# Minibinder mutations against a TetR-like C-terminal domain

The target was a TetR-like C-terminal domain-containing protein from Mycobacteriaceae.

Target sequence: MVDSVVAGAAHLADRTDTGTLYDDVTAWATDLFEYFLKPSGWTAVRITVDAVAGIATLDGIRARVTEPLIETSTAIFQRALRRGEISTEAASLDVAECLFGSVMMHVMNLAPASHHDAKLNAHQHVRPFIDIVLTGIGARIPGADPD

Starting binder: SSSDDELDELFDMIAVLNDLFSDHDFGKGLTPDEVLEVLEDNGVDDIASRFSKDDVRNLIEYVAENAPDPDSILRVVVKFLVENFPDLFGLDSN

In silico complex, binder last:
């Protein structure tokens, strides 16, 4: 794999504008999954968690990690709203949090020996969570029964 | 770009330090030169160049004094860095 520097979520915006809500959210969650499999990304997860546990000096770092992810998710939903795929962008934060939590838990459940194969198959790992979450907000899932 | 790259390299450095201290009994017996060599070998030498040998010695001593178990090493490393180098994290020290 070519060395890709994903410095937090700021670079996610470039890869999450694919033309549909489903594909944009898939790109967002895939990049997040791949990031969490990297030492830098997992360090960001651990800092975020430790800030909740009351280590007050970490709270500003938590914001540096989470704000770009939220901004990217907001932009994804704004584009989907403009395209008419959804009637409101109000669920944007809920979707981002559900996917963040699901991806984080999923990485925690992967044995370290499985991380290389998981990175190669990242879409397969995130798709079930995306399908659950987008169905939950009433968004269309490719290949799903229209009614 | 350059600020995003710096934060990502910072988190990589923290991960390398966590592994290093975990593997060496919380840093007992490590020298500043050995720590700096490991950082350089792991490609985080741009961020590591911000630290003098005295800074690294203080980090080693801090981890040895303040980490009660391997699970706490990351928090202790981060706490040291935030308290002594808050600008690395974009934090206002005053």
């Amino acid at each position: 794999m070519v060395d890709s520097v994903v410095a937090g979520a700021a670079h996610l915006a470039d890869r999450t504008d694919t033309g549909t809500l489903y594909d944009d959210v898939t790109a967002w969650a895939t990049d997040l999954f791949e990031y969490f499999l990297k030492p830098s990304g997992w360090t960001a997860v651990r800092i975020t968690v430790d800030a909740v546990a009351g280590i007050a000096t970490l709270d500003g770092i938590r914001a540096r990690v989470t704000e770009p992810l939220i901004e990217t998710s907001t932009a994804i939903f704004q584009r989907a709203l403009r395209r008419g795929e959804i009637s409101t962008e109000a669920a944007s934060l809920d979707v981002a949090e559900c996917l963040f939590g699901s991806v984080m838990m999923h990485v925690m459940n992967l044995a370290p020996a499985s991380h290389h194969d998981a990175k190669l198959n990242a879409h397969q790992h995130v798709r079930p969570f995306i399908d659950i979450v987008l169905t939950g907000i009433g968004a269309r899932i490719p290949g799903a029964d229209p009614d | 770009s350059s600020s995003d790259d710096e934060l990502d390299e910072l988190f990589d450095m923290i991960a390398v330090l966590n592994d290093l201290f975990s593997d060496h009994d919380f840093g007992k017996g490590l020298t500043p030169d050995e720590v700096l060599e490991v950082l350089e070998d792991n490609g985080v030498d741009d961020i590591a160049s911000r630290f003098s040998k005295d800074d690294v010695r203080n980090l080693i001593e801090y981890v040895a004094e303040n980490a009660p178990d391997p699970d706490s090493i990351l928090r202790v490393v981060v706490k040291f860095l935030v308290e002594n180098f808050p600008d690395l994290f974009g934090l206002d020290s005053n």

All structures and binding changes were computational predictions, not laboratory measurements.

## Binder helices 1 and 5

In round 1, D5E+V82A strengthened predicted binding. Binder position 5, in helix 1, made no stable contact with either side chain, while in helix 5 alanine packed against target T57 as valine had. The contacts did not explain the gain. This variant became the template.

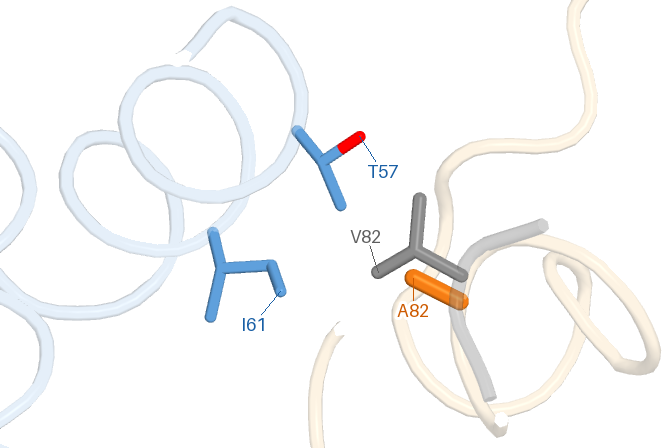
V82A beside target T57 and I61, with the old side chain gray, the new one orange and target residues blue. Dashes in these pictures mark polar contacts in a single prediction; some don't hold up in repeat predictions, and the text doesn't count them.

In round 2, the L7M variant's predicted affinity was maintained. Leucine, in helix 1, had no consistent contact, and methionine only grazed target V5. The template was retained.

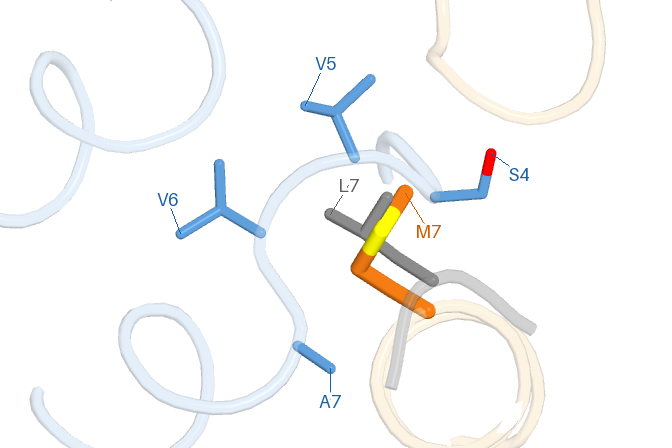
L7M with target S4, V5, V6 and A7.

In round 3, the modelled effect of K79I on affinity was beneficial. The helix 5 lysine had not engaged the target, whereas isoleucine lightly touched target I55 and L58. A nonpolar side chain probably suited this hydrophobic patch better than a charged one. K79I was carried forward.

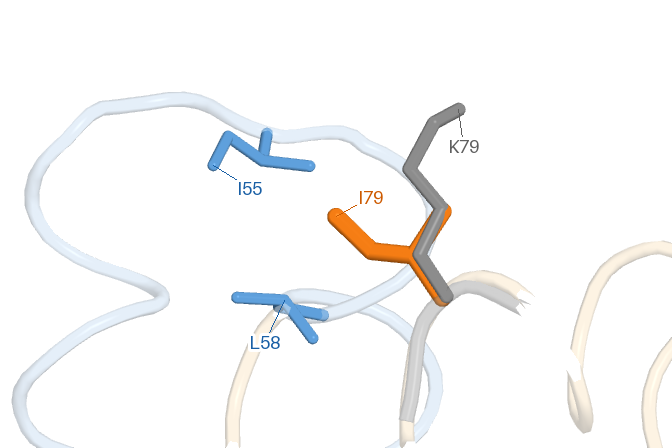
K79I with target I55 and L58.

## Helix 1 and the C-terminal loop

In round 4, the predicted effect of L7F+D8E on binding was negative. Binder position 7 exchanged a faint contact with target R64 for one with V65. Binder D8 had packed against target A7 and hydrogen-bonded to Y35 and S40, but glutamate only brushed S4 and S40. Binder F89 also lost its backbone hydrogen bond with target R64. The lost bonds may have mattered, though neither mutation was isolated. Both were dropped.

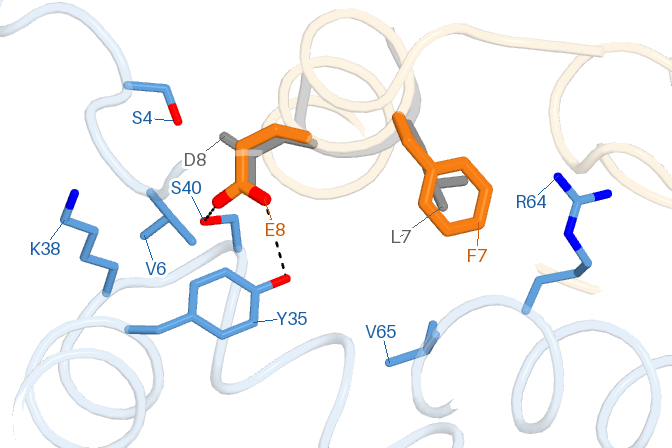
L7F+D8E with target residues including Y35, S40, R64 and V65.

For round 5's A15Q+N18F+I79T+F89Y variant, binding was expected to be far weaker than the template's. In the template, binder A15 lay against target P39, N18 grazed R46, I79 grazed I55 and L58, and the loop residue F89 packed against I61. The variant could not be placed reliably on the target, so the failure could not be traced to any one mutation. It was discarded.

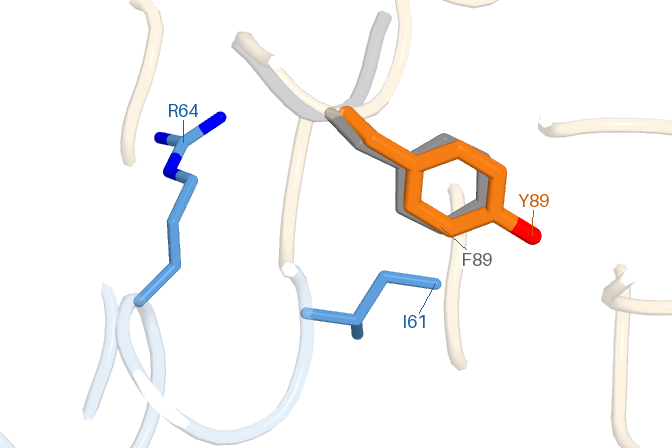
F89Y with target I61 and R64.

In round 6, D4A+L10S strengthened modelled binding. Aspartate had scarcely reached target A7, whereas alanine packed against it, a plausible match of small nonpolar groups. Binder position 10 had no stable contact before or after. Binder F89 again lost its bond with target R64, suggesting that it was dispensable. Both mutations entered the template.

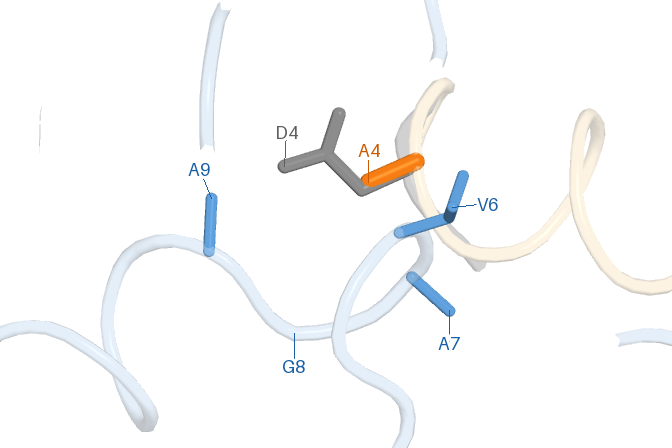
D4A with target V6, A7, G8 and A9.

## The middle of helix 1 and its flanking contacts

In round 7, the S3D+D8E+D12Q+V78A variant's predicted affinity increased. Binder E8 kept the hydrogen bonds to target S4, Y35 and S40 and the salt bridge with K38 that aspartate made in this template. It also traded packing against A7 for V2, S4 and Y35. Binder Q12 gave up a hydrogen bond to the target S40 backbone, A78 kept target I47 but lost L58, and position 3 stayed out of contact.

Elsewhere, binder F11, L74 and I79 gained packing against target V6, T43 and L58, respectively. The smaller residue 78 may have let the surfaces settle closer, but no mutation could be credited alone. All four were kept, including D8E, which had fared differently alongside L7F.

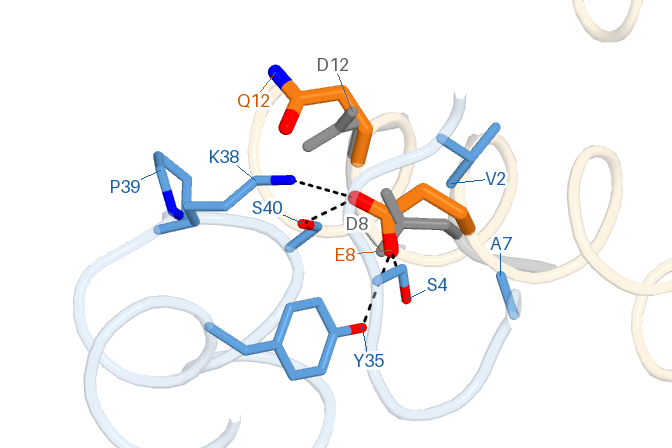
D8E+D12Q with target residues including S4, Y35, K38, P39 and S40.

In round 8, no effect on affinity was expected from F11L+D19K. Binder F11 had packed against target V6, S40, T43, A44, I47, I61 and V65, a largely hydrophobic pocket. Leucine reached only V6, S40 and A44, so the full span of the ring appeared unnecessary. Binder position 19 remained out of contact. The template was unchanged.

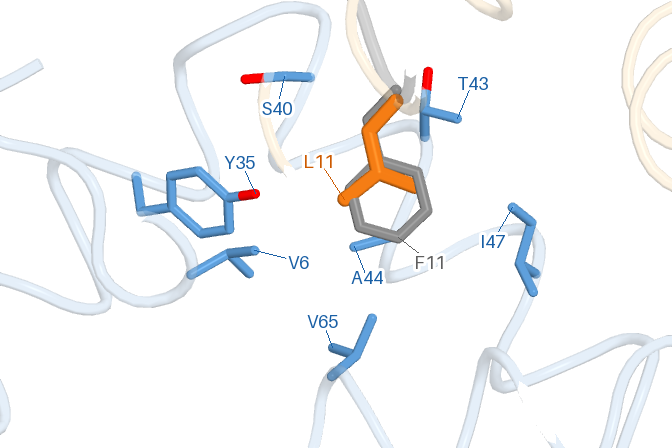
F11L with target residues including V6, S40, A44 and I47.

In round 9, the computed effect of A4N+E8L+D71S+L74M on binding was strongly negative. Binder N4 lost the packing against target A7. Binder L8 lay against target A7 and Y35 but could form neither the hydrogen bonds nor the salt bridge. In helix 5, S71 preserved a backbone hydrogen bond with target R46, and M74 still packed against T43 and R46. The contacts thus pointed tentatively to helix 1. The variant was rejected.

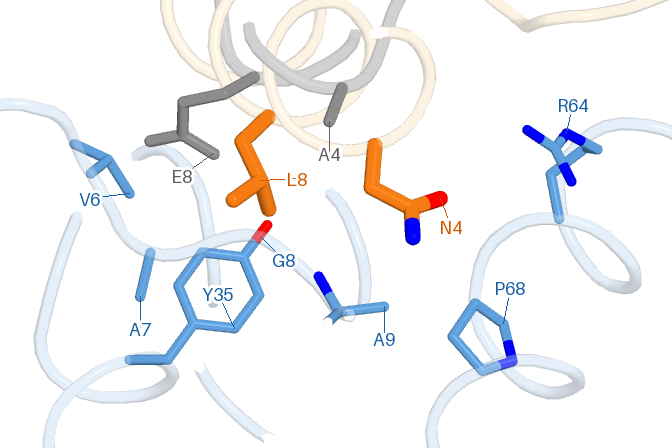
A4N+E8L with target residues including A7, Y35 and R64.

For round 10's E6Q+V44A variant, binding was expected to match the template's. Neither binder position, one in helix 1 and one in a loop, held a contact before or after. Neither mutation was adopted.

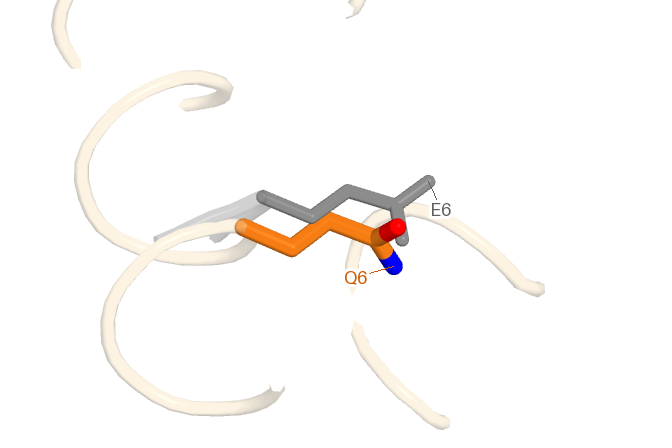
E6Q, with no target residue near enough to be drawn.

In round 11, E8L alone weakened predicted binding. Leucine packed against target S4, A7 and Y35, but the hydrogen bonds and the K38 salt bridge disappeared, as did binder F11's contact with target V6. Nonpolar packing apparently could not replace a carboxylate among these hydroxyl and amino groups. E8 was retained.

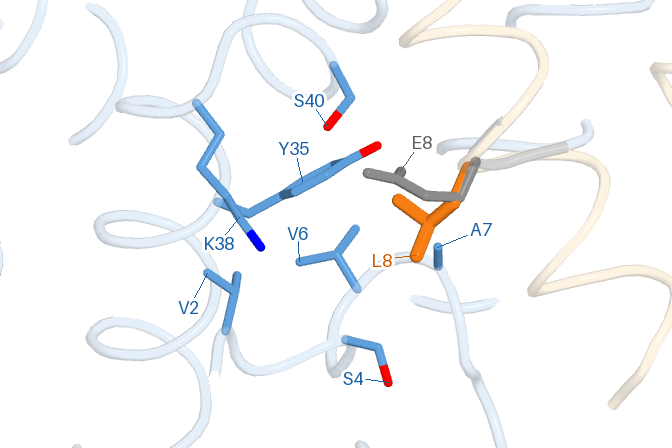
E8L with target residues including S4, Y35, K38 and S40.

## The hydrophobic pocket and helix 5

In round 12, the F11M+A82M variant's modelled affinity decreased. Binder M11 kept target S40, A44, I47 and I61 but lost V6, T43 and V65. Binder M82 packed against target T57 and I61, which alanine had only skimmed. Because leucine had been tolerated at position 11 with less packing, lost contact alone was an unconvincing explanation. Methionine's flexibility or added bulk at position 82 may have contributed. The pair was dropped.

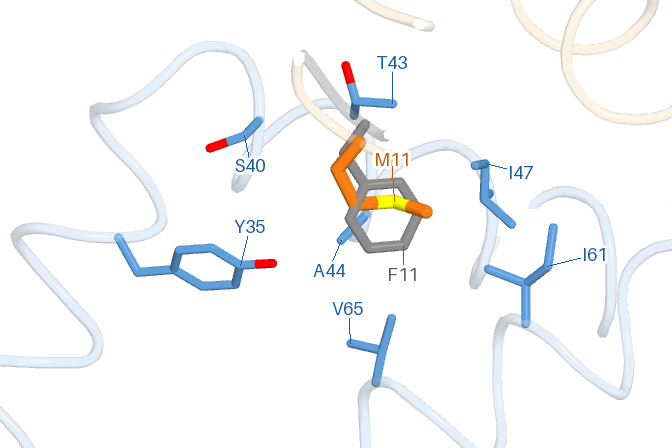
F11M with target residues including S40, A44, I47 and I61.

In round 13, I73V had no predicted effect on affinity. This helix 5 position did not engage the target with either residue. Binder E8 lost its contact with target V2, at no apparent cost. The template stood.

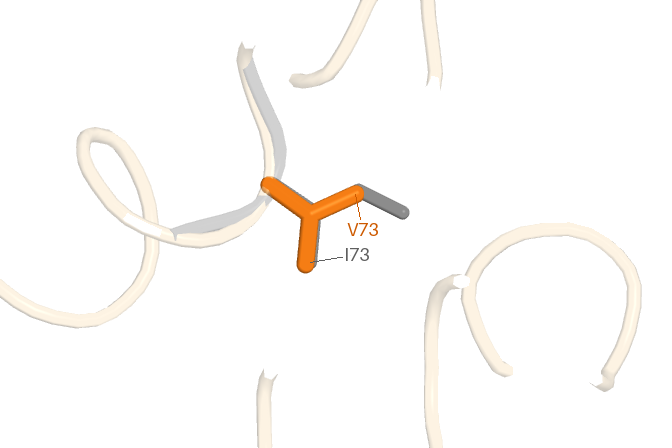
I73V, with no target residue within drawing range.

In round 14, the predicted effect of E8D+L74V on binding was neutral. Binder D8 lost glutamate's packing and its bond to target S4, but kept the bonds to Y35 and S40 and the K38 salt bridge. Binder V74 still packed against target R46 and exchanged T43 for I47. Together with round 11, this suggested that the carboxylate mattered more than side-chain length. Neither mutation was kept.

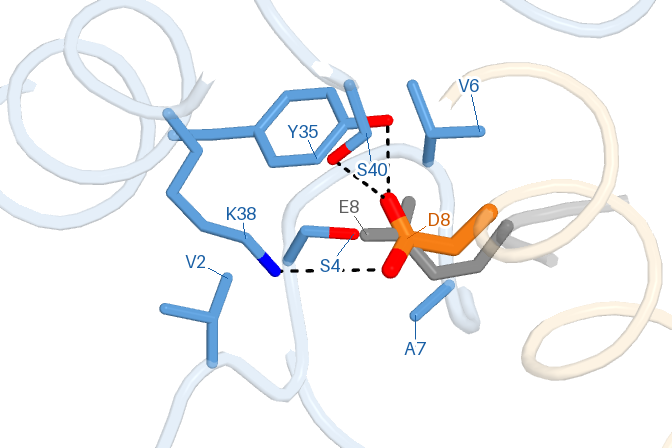
E8D with target residues including S4, Y35, K38 and S40.

For round 15's E5R+F11W variant, binding was expected to be weaker than the template's. Binder R5 formed a salt bridge with target D3, and binder E83 gained a hydrogen bond to target T57. However, W11 lost target V6, T43 and A44 while keeping S40, I47, I61 and V65. The larger ring may have fitted poorly, although it was not tested alone. The variant was set aside.

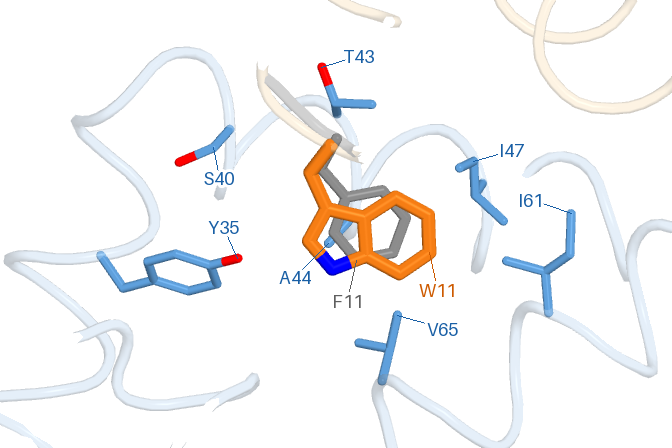
F11W with target residues including T43, A44, I47 and V65.

In round 16, A4G+F11L left modelled binding unchanged. Glycine only brushed target V6 and A7, and leucine packed against just S40 and A44. As in round 8, a smaller hydrophobic residue appeared adequate at binder position 11. The template was retained.

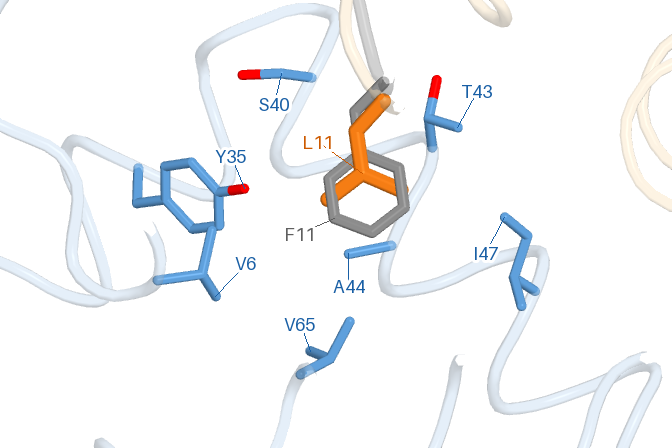
F11L with target residues including S40, T43, A44 and I47.

In round 17, the F11T+L91Q variant's predicted affinity decreased sharply. Threonine reached only target S40 and T43, and binder E8 lost its hydrogen bond to target Y35. In the binder's C-terminal loop, L91 had packed against target G60, whereas glutamine merely grazed T57 and G60. Both mutations made nonpolar contact residues polar, a likely cause, but their shares could not be separated. Both were rejected.

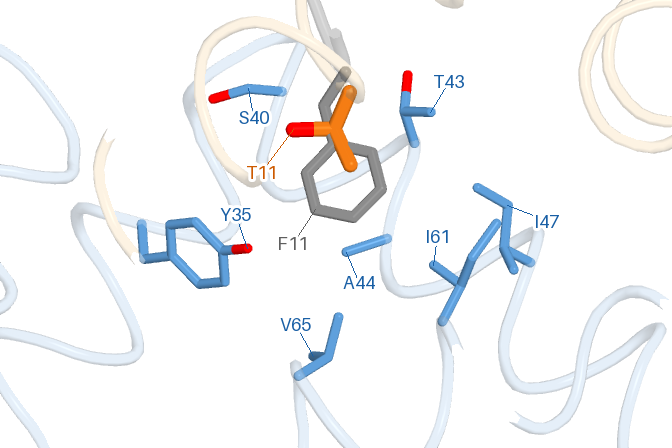
F11T with target residues including S40, T43, I47 and I61.

In round 18, no effect on affinity was expected from D71N. The backbone hydrogen bond with target R46 persisted, as it had with serine, suggesting that it did not need a negative charge. The mutation was not adopted.

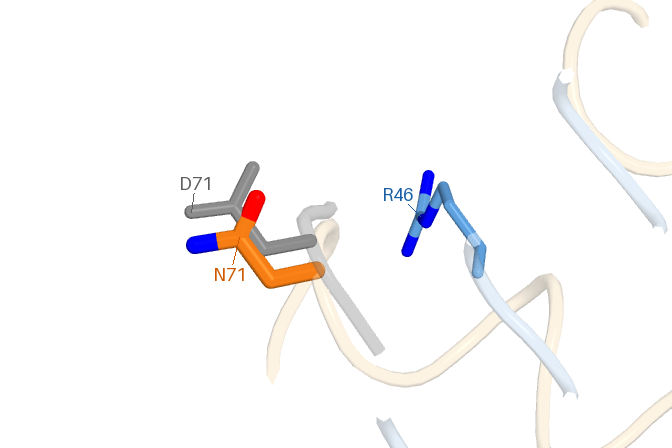
D71N with target R46.

## What the target favors

The best design was the round 7 template, S3D+D4A+D5E+D8E+L10S+D12Q+V78A+K79I+V82A. Its interface was modelled with confidence, and its predicted binding was far stronger than the starting binder's.

Final binder: SSDAEELEESFQMIAVLNDLFSDHDFGKGLTPDEVLEVLEDNGVDDIASRFSKDDVRNLIEYVAENAPDPDSILRVVAIFLAENFPDLFGLDSN

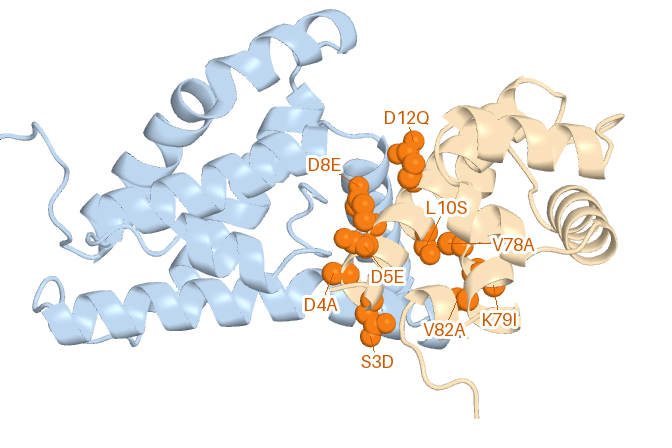
The final complex, with the target pale blue, the binder pale orange and side chains that differ from the start as orange spheres.

In helix 1, the predictions favored a carboxylate at binder position 8, facing target Y35, K38 and S40. At position 11 they favored phenylalanine or leucine in the pocket around target A44 and I47. In helix 5, they favored isoleucine over lysine at position 79, against target I55 and L58.

Alanines at binder positions 4, 78 and 82 accompanied predicted gains, though never in isolation. The interface also rested on binder L74 against target R46, an R75 salt bridge with target D50, and the hydrophobic loop residues F89 and L91 against target I61 and G60.

The predictions most clearly disfavored replacing the acid at binder position 8 with leucine. On the less certain evidence of combined mutations, they also disfavored methionine, tryptophan or threonine at 11, phenylalanine at 7, added bulk at 82 and a polar residue at 91.